The target, a lipoyl-binding domain-containing protein from Bilateria: MFVWFFFSLKYQVHILTKLAAELNKFMLEKVAEDTSSILRSPMPGVLVAISVKPGDMVAEGQEICVIEAMKMQNSMTAGKTGKVKSVHCKAGDTVGEGDLLVELE

The starting design, an 85-residue minibinder: SERMMKKLMKKVLRLMMKIIRQAAKQVNNVDKDFVELFLKEGEDLIKEVDSKDKVDKEILKKYAKFSRKFDFILQILEKALAMNQ

The two are predicted to dock like this:
Amino acid sequence: MFVWFFFSLKYQVHILTKLAAELNKFMLEKVAEDTSSILRSPMPGVLVAISVKPGDMVAEGQEICVIEAMKMQNSMTAGKTGKVKSVHCKAGDTVGEGDLLVELE
Amino acid sequence: SERMMKKLMKKVLRLMMKIIRQAAKQVNNVDKDFVELFLKEGEDLIKEVDSKDKVDKEILKKYAKFSRKFDFILQILEKALAMNQ
């Protein structure tokens, strides 16, 4: 039962990814803003760890920091390969939804 | 077309909500208050899309924020599901 649920969830996420890609074509026509260089907190939480400092080179998908939210610790990753321009948070900080954490060049 | 964009956006939003609702039912080790807030936010955004002729910049910004929140919450729920094995 649990294995079937896990596969069903993965399948639904796959379908979602295809639908979202179609939608994104319309969005690119209306908005041409590059947000991959900006890392913001998606919800309220506590910054547990920061893994980078200004001047560091990071790869797309590399861990930037860890946020505790919903009583779980979760990694936040780089949206693109690049150099860290600035860091706006430190371990122990309480963060709100939308707070700027890290900016990439 | 704007009509197709509205229909597609609502379909995406509903599927995001469905996925989160289903995953949240299978875990006990997370704070689910934020799941309820997420689902309410999704319902409200669907209503806003329905209330307007076009998907304007405000709706696009709200969708982008909602989508990023979906990714983050799903990551949390998937991690919690894996811990229950």

The site had two parts. Binder helix 1 lay along a largely hydrophobic helical stretch of the target, including Leu16, Leu19, Leu23 and Met27. Helix 3 touched that stretch too, and reached a target patch of loops and strands around Met43, Met70 and Met72. All structures and binding effects here were computed, and none was measured.

The first candidate carried Ala24Gly, at a helix 1 position with no lasting target contact. Predicted binding was essentially unchanged, and the starting design remained the template, the running best on which substitutions were made. Glycine made no contact either.

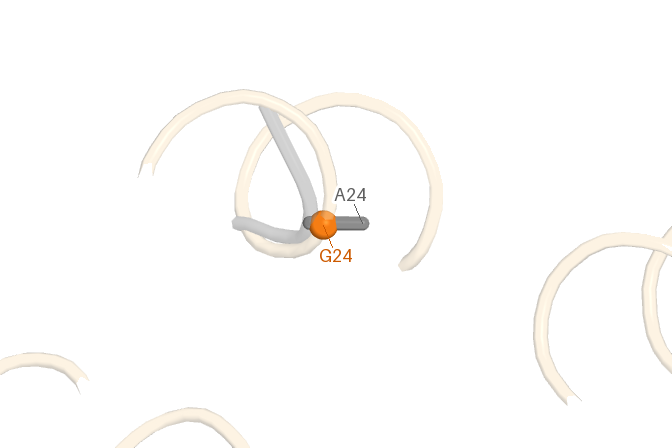
Ala24Gly, with no target residue near enough to draw; close-ups show old side chains in gray, new ones in orange and target residues in blue. Here and below, any dashes link polar atoms that lie close in one sampled model; the text follows the consensus of the predictions, so the two can differ.

Leu8Phe, Phe34Leu and Leu77Ile came together. Binder Leu8 had rested against target Leu19, Glu22, Leu23 and Phe26, and Phe34, in helix 2, against target Met43, Pro44 and Met70, the last of which binder Leu77 grazed. The result was a predicted loss. The new phenylalanine missed target Phe26, Leu34 kept only target Met70, and Ile77 made no contact, so thinner packing may have been responsible.

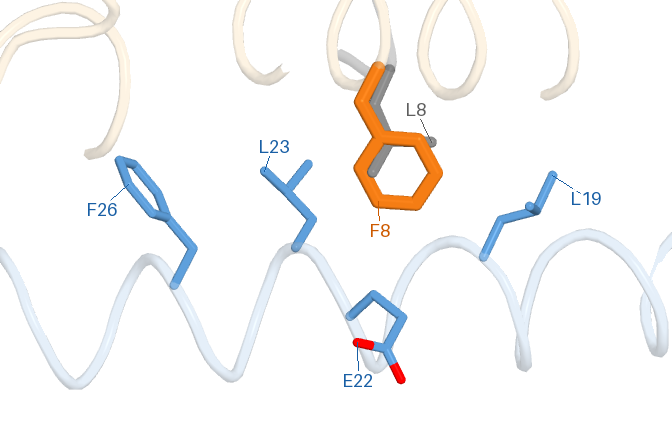
Leu8Phe with target Leu19, Glu22, Leu23 and Phe26.

The next candidate combined Met5His, Met9Arg and Leu81Ile. Both methionines had touched target Leu23, with Met5 also reaching target Phe26, Met27 and Lys30, while Leu81 met target Phe2, Phe5 and Phe6. The prediction hardly moved. Much of that packing disappeared, but in a shifted pose Arg9 met target Met27 and binder Ser67 hydrogen-bonded to target Asn24, perhaps compensating.

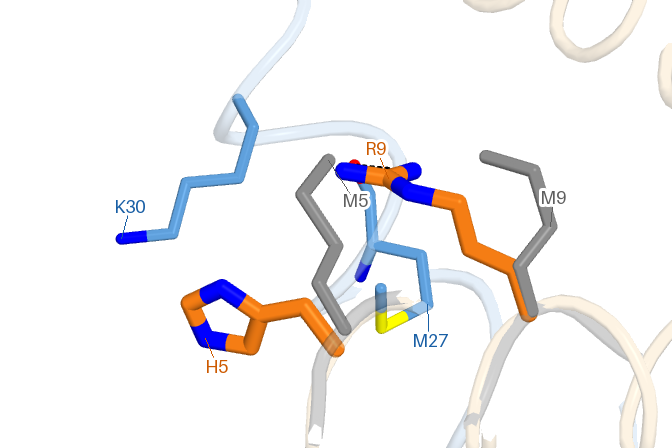
Met5His and Met9Arg near target Met27 and Lys30, with the old binder overlaid on the new pose.

Lys57Glu reversed a helix 3 charge that had no regular partner on the target. It brought neither a predicted gain nor a loss, and the glutamate likewise went unpaired.

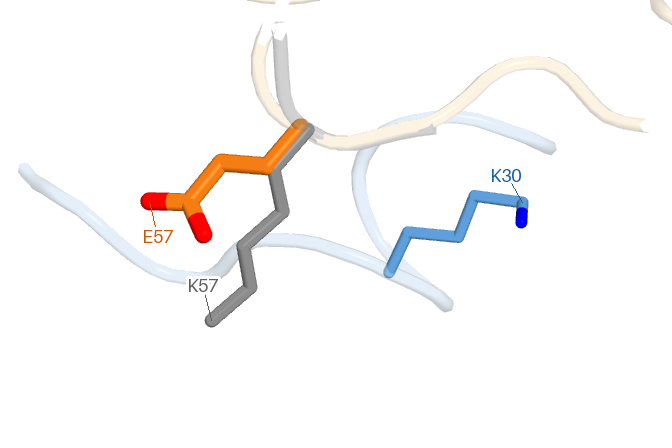
Lys57Glu with target Lys30.

Ala64Tyr enlarged another helix 3 residue that stood clear of the target. Modelled binding stayed level. The ring reached target Met27, but binder Met5 let go of target Leu23, among other changes that may have cancelled out.

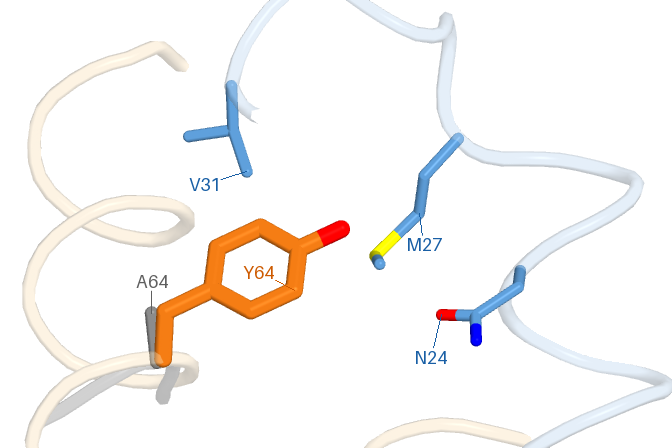
Ala64Tyr with target Asn24, Met27 and Val31.

Val55Glu altered a loop residue whose backbone had hydrogen-bonded to target Lys30. This gave a predicted gain and became the template. Glu55 made no persistent contact, so the interface did not explain the result; a charged side chain may simply have suited an exposed loop.

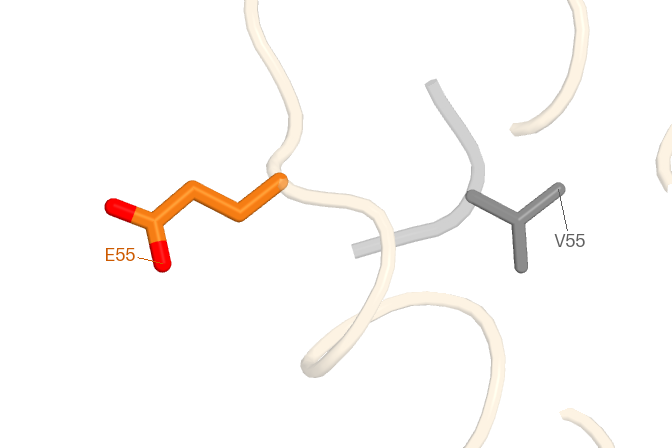
Val55Glu, with the old binder overlaid on the new pose and no target residue close enough to draw.

On that template came Ala23Phe, Phe72Ile and Leu81Arg. Ala23 had grazed target Phe5, Phe72 had covered target Pro42, Met43, Ala69 and Asn74, and Leu81 had lain against target Phe5 and Phe6. A predicted loss followed. Although Phe23 reached target Leu9, Ile72 gave up target Ala69 and Asn74, and Arg81 brought charge against target Phe2 and Phe6. The salt bridge from binder Glu78 to target Lys10 also broke, leaving several possible causes.

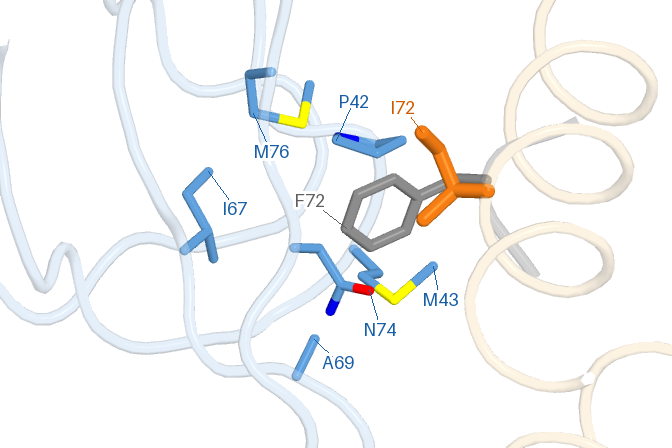
Phe72Ile with target Pro42, Met43, Ala69 and Asn74.

Ala64Leu, Lys69Ile and Gln85Ile were made together. Lys69 had formed a salt bridge with target Glu97, whereas the other two only brushed the target. The combination was a predicted loss. Leu64 gained packing against target Met27 and Ile85 against target Phe2, but plausibly too little to repay the missing charge pair.

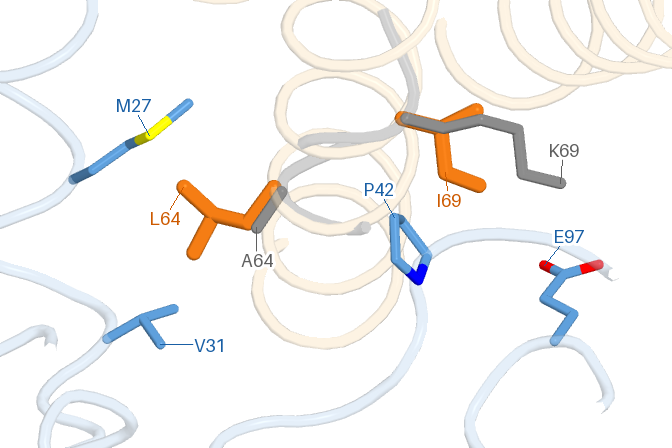
Lys69Ile and Ala64Leu with target Met27, Val31, Pro42 and Glu97.

Asp31Tyr, Gln75Tyr and Gln85Phe introduced aromatic rings. The glutamines had been marginal contacts, but loop residue Asp31 had lain against target Met70 and Lys71, hydrogen-bonding backbone to backbone with the methionine. The predicted loss was large. The binder could no longer be placed reliably, so disruption of that loop contact remained only a guess.

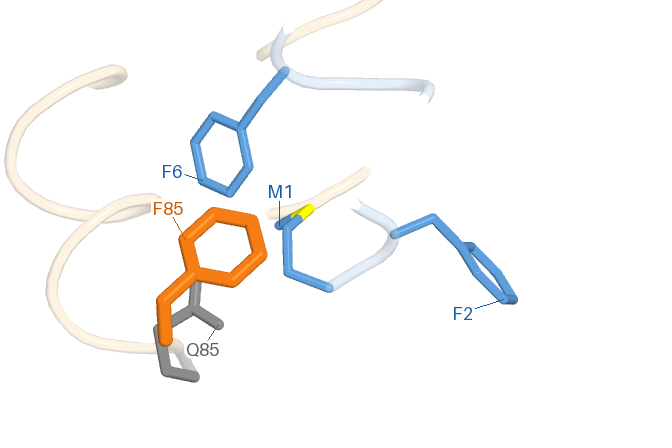
Gln85Phe near target Met1, Phe2 and Phe6, with the candidate overlaid on the template's pose.

Met16Tyr, Gln75His and Ala82Ile followed. Binder Met16 had leaned on target Leu16, Gln75 had skimmed target Asn74 and Ser75, and Ala82 had skimmed target Phe6. This candidate showed a predicted loss. The tyrosine still met the same leucine and the other two contributed little, so the contacts offered no clear reason.

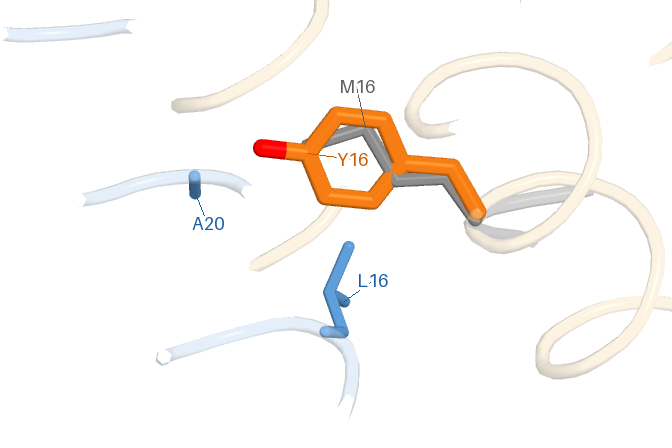
Met16Tyr with target Leu16 and Ala20.

Lys57Glu was tried on the Glu55 template, where the lysine just reached target Val31. Predicted binding was about the same, and the glutamate found no stable partner.

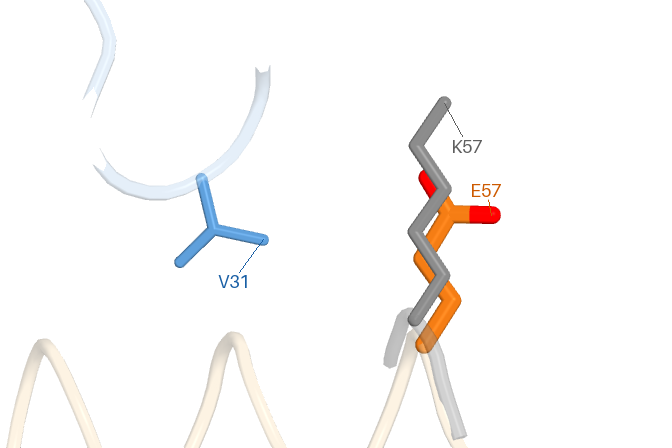
Lys57Glu with target Val31.

Leu15Trp enlarged a helix 1 residue seated against target Ile15 and Leu16. It produced a predicted loss. Tryptophan touched target Gln12, Ile15 and Leu19 but left target Leu16, suggesting that the smaller leucine fitted better between the helices.

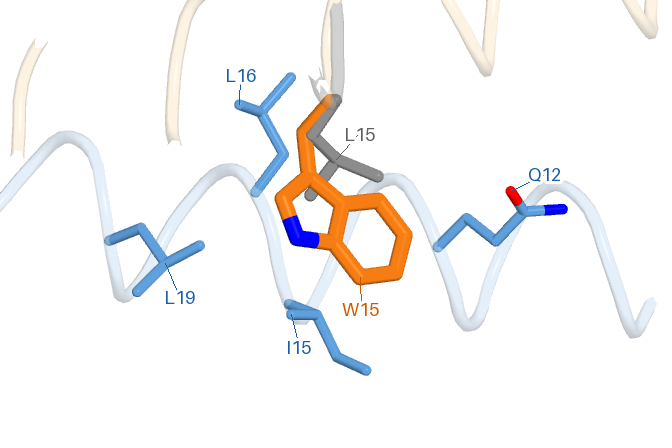
Leu15Trp with target Gln12, Ile15, Leu16 and Leu19.

Lys11Arg kept the charge of a helix 1 residue lying against target Leu19. The computed outcome was neutral. Arginine met the same leucine, presumably because either side chain could offer it an aliphatic stem.

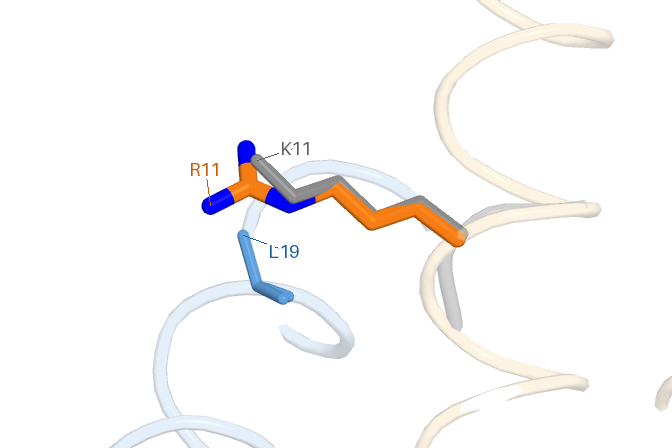
Lys11Arg with target Leu19.

Val12Ser and Ile19Trp changed the same helical face, where Val12 had contacted target Leu16 and Leu19, and Ile19 target Gln12, Val13 and Leu16. Together they gave a predicted loss. Tryptophan added target Leu9 and a hydrogen bond to target Gln12, but binder Gln22 lost its own bond to that glutamine, and serine no longer reached target Leu16. Either the bulk or the misplaced polarity could have been costly.

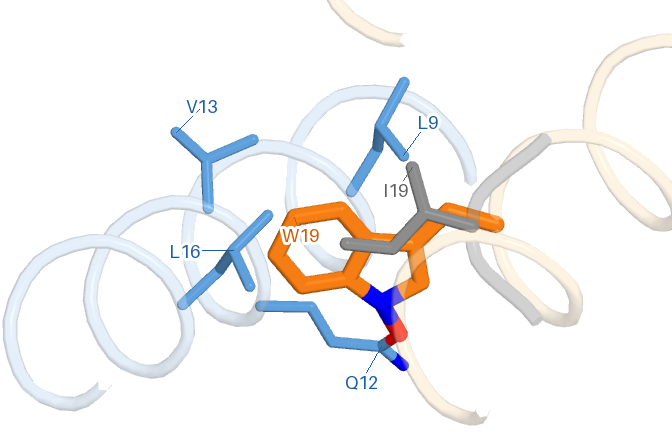
Ile19Trp with target Leu9, Gln12, Val13 and Leu16.

Leu77Phe replaced a helix 3 leucine that only grazed target Met70. The outcome was a predicted loss, even though the ring settled against that methionine and binder Ile73 reached target Met43. The contacts did not account for it, though the ring may have crowded the binder's own helices.

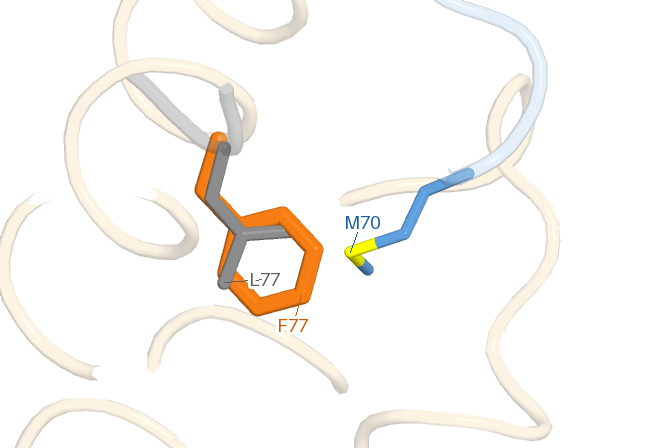
Leu77Phe with target Met70.

Met9Leu and Lys18Leu were paired in helix 1, where Met9 had rested on target Leu23 and Lys18 had brushed target Gln12. Little changed in the prediction, probably because each leucine reproduced its predecessor's contact.

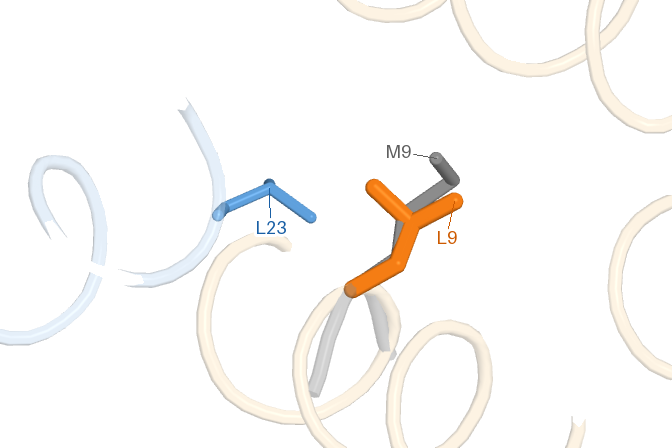
Met9Leu with target Leu23.

Ile76Met removed the branching from a helix 3 residue nestled among target Ala69, Met70, Met72 and Asn74. Predicted binding held steady. The new side chain kept only target Met72, and binder Asp31 lost its backbone hydrogen bond, but fresh contacts with target Phe26 and Lys30 may have offset this.

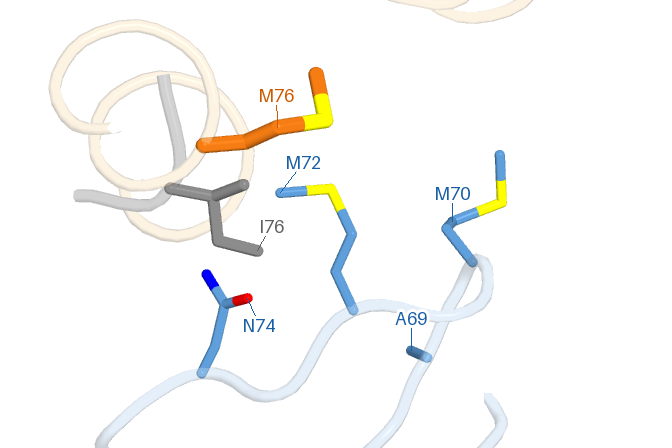
Ile76Met with target Ala69, Met70, Met72 and Asn74.

Arg14Lys, Leu60Gln and Ala64Tyr were combined next. Arg14 had been free of the target, Leu60 had touched target Lys30 and Val31, and Ala64 had grazed target Met27. A predicted gain made this the new template. Lys14 stayed free, Gln60 met target Met27 and Leu28 and hydrogen-bonded to the latter's backbone, and Tyr64 spread across target Met27, Val31, Ala32 and Thr35. Since Ala64Tyr alone had been neutral in the starting design, the amide and ring may have worked together, though no candidate isolated that pairing.

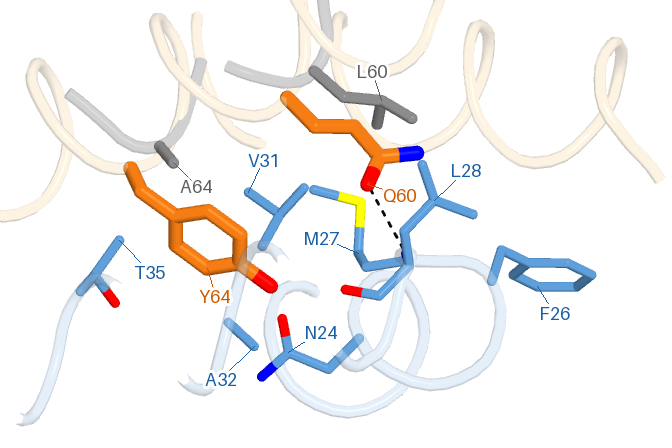
Leu60Gln and Ala64Tyr with target residues including Met27, Leu28, Val31, Ala32 and Thr35.

Phe34Asp and Lys57Glu were made on that template, in which Phe34 covered target Met43, Pro44 and Met70, and Lys57 skimmed target Leu28 and Val31. The pair yielded a predicted gain and was kept. Asp34 still touched both methionines, while Glu57 lay against target Val31 and formed a salt bridge with target Lys30. The preceding substitutions may have positioned the formerly ineffective glutamate for pairing, but its share could not be separated from the aspartate's.

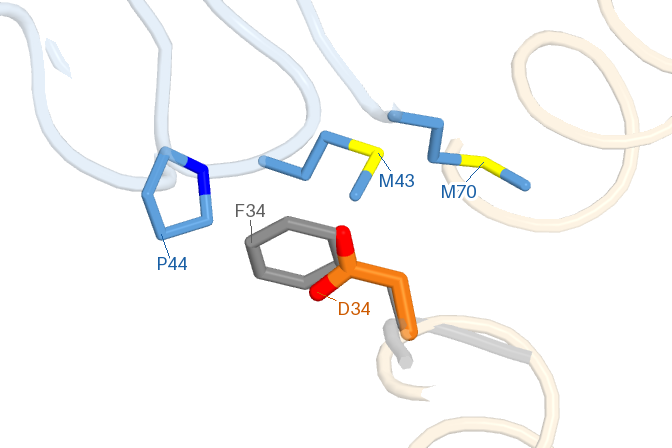
Phe34Asp with target Met43, Pro44 and Met70.

That candidate was the best overall, with a confidently modelled interface and a large predicted gain over the start. It carried Arg14Lys, Phe34Asp, Val55Glu, Lys57Glu, Leu60Gln and Ala64Tyr.

Its sequence: SERMMKKLMKKVLKLMMKIIRQAAKQVNNVDKDDVELFLKEGEDLIKEVDSKDKEDEEIQKKYYKFSRKFDFILQILEKALAMNQ

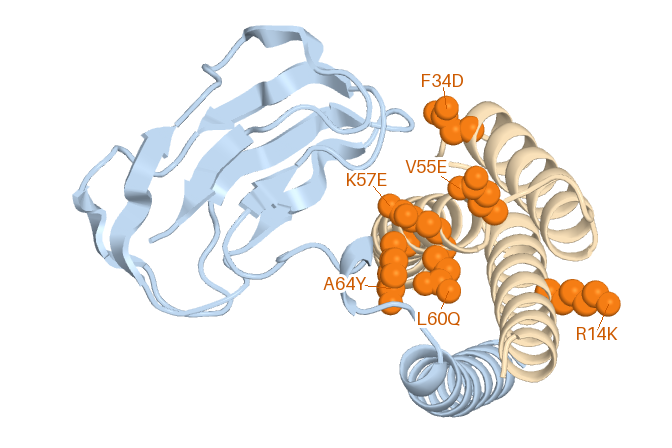
The final complex, with the target pale blue, the binder pale orange and side chains that differ from the start as orange spheres.

The predictions favored a binder with moderately sized hydrophobic side chains along helix 1, notably Leu8, Val12, Leu15, Met16 and Ile19, facing the target helix around Leu16 and Leu23. At the methionine-rich patch, they favored retaining the binder's aromatic Phe72 and loop residue Asp31, with isoleucine or methionine at position 76. Binder Lys69 and Glu78 supplied complementary charges for target Glu97 and Lys10. The predicted gains came with an acidic loop residue at binder position 55 and with combinations that placed an acid at 57, an amide at 60 and tyrosine at 64 beside target Met27 through Val31, along with aspartate at binder position 34. The predictions argued against adding bulk to an already fitted surface: every candidate with a new aromatic ring at binder position 8, 15, 16, 19, 23, 31 or 77 fared worse, although only 15 and 77 were tested alone.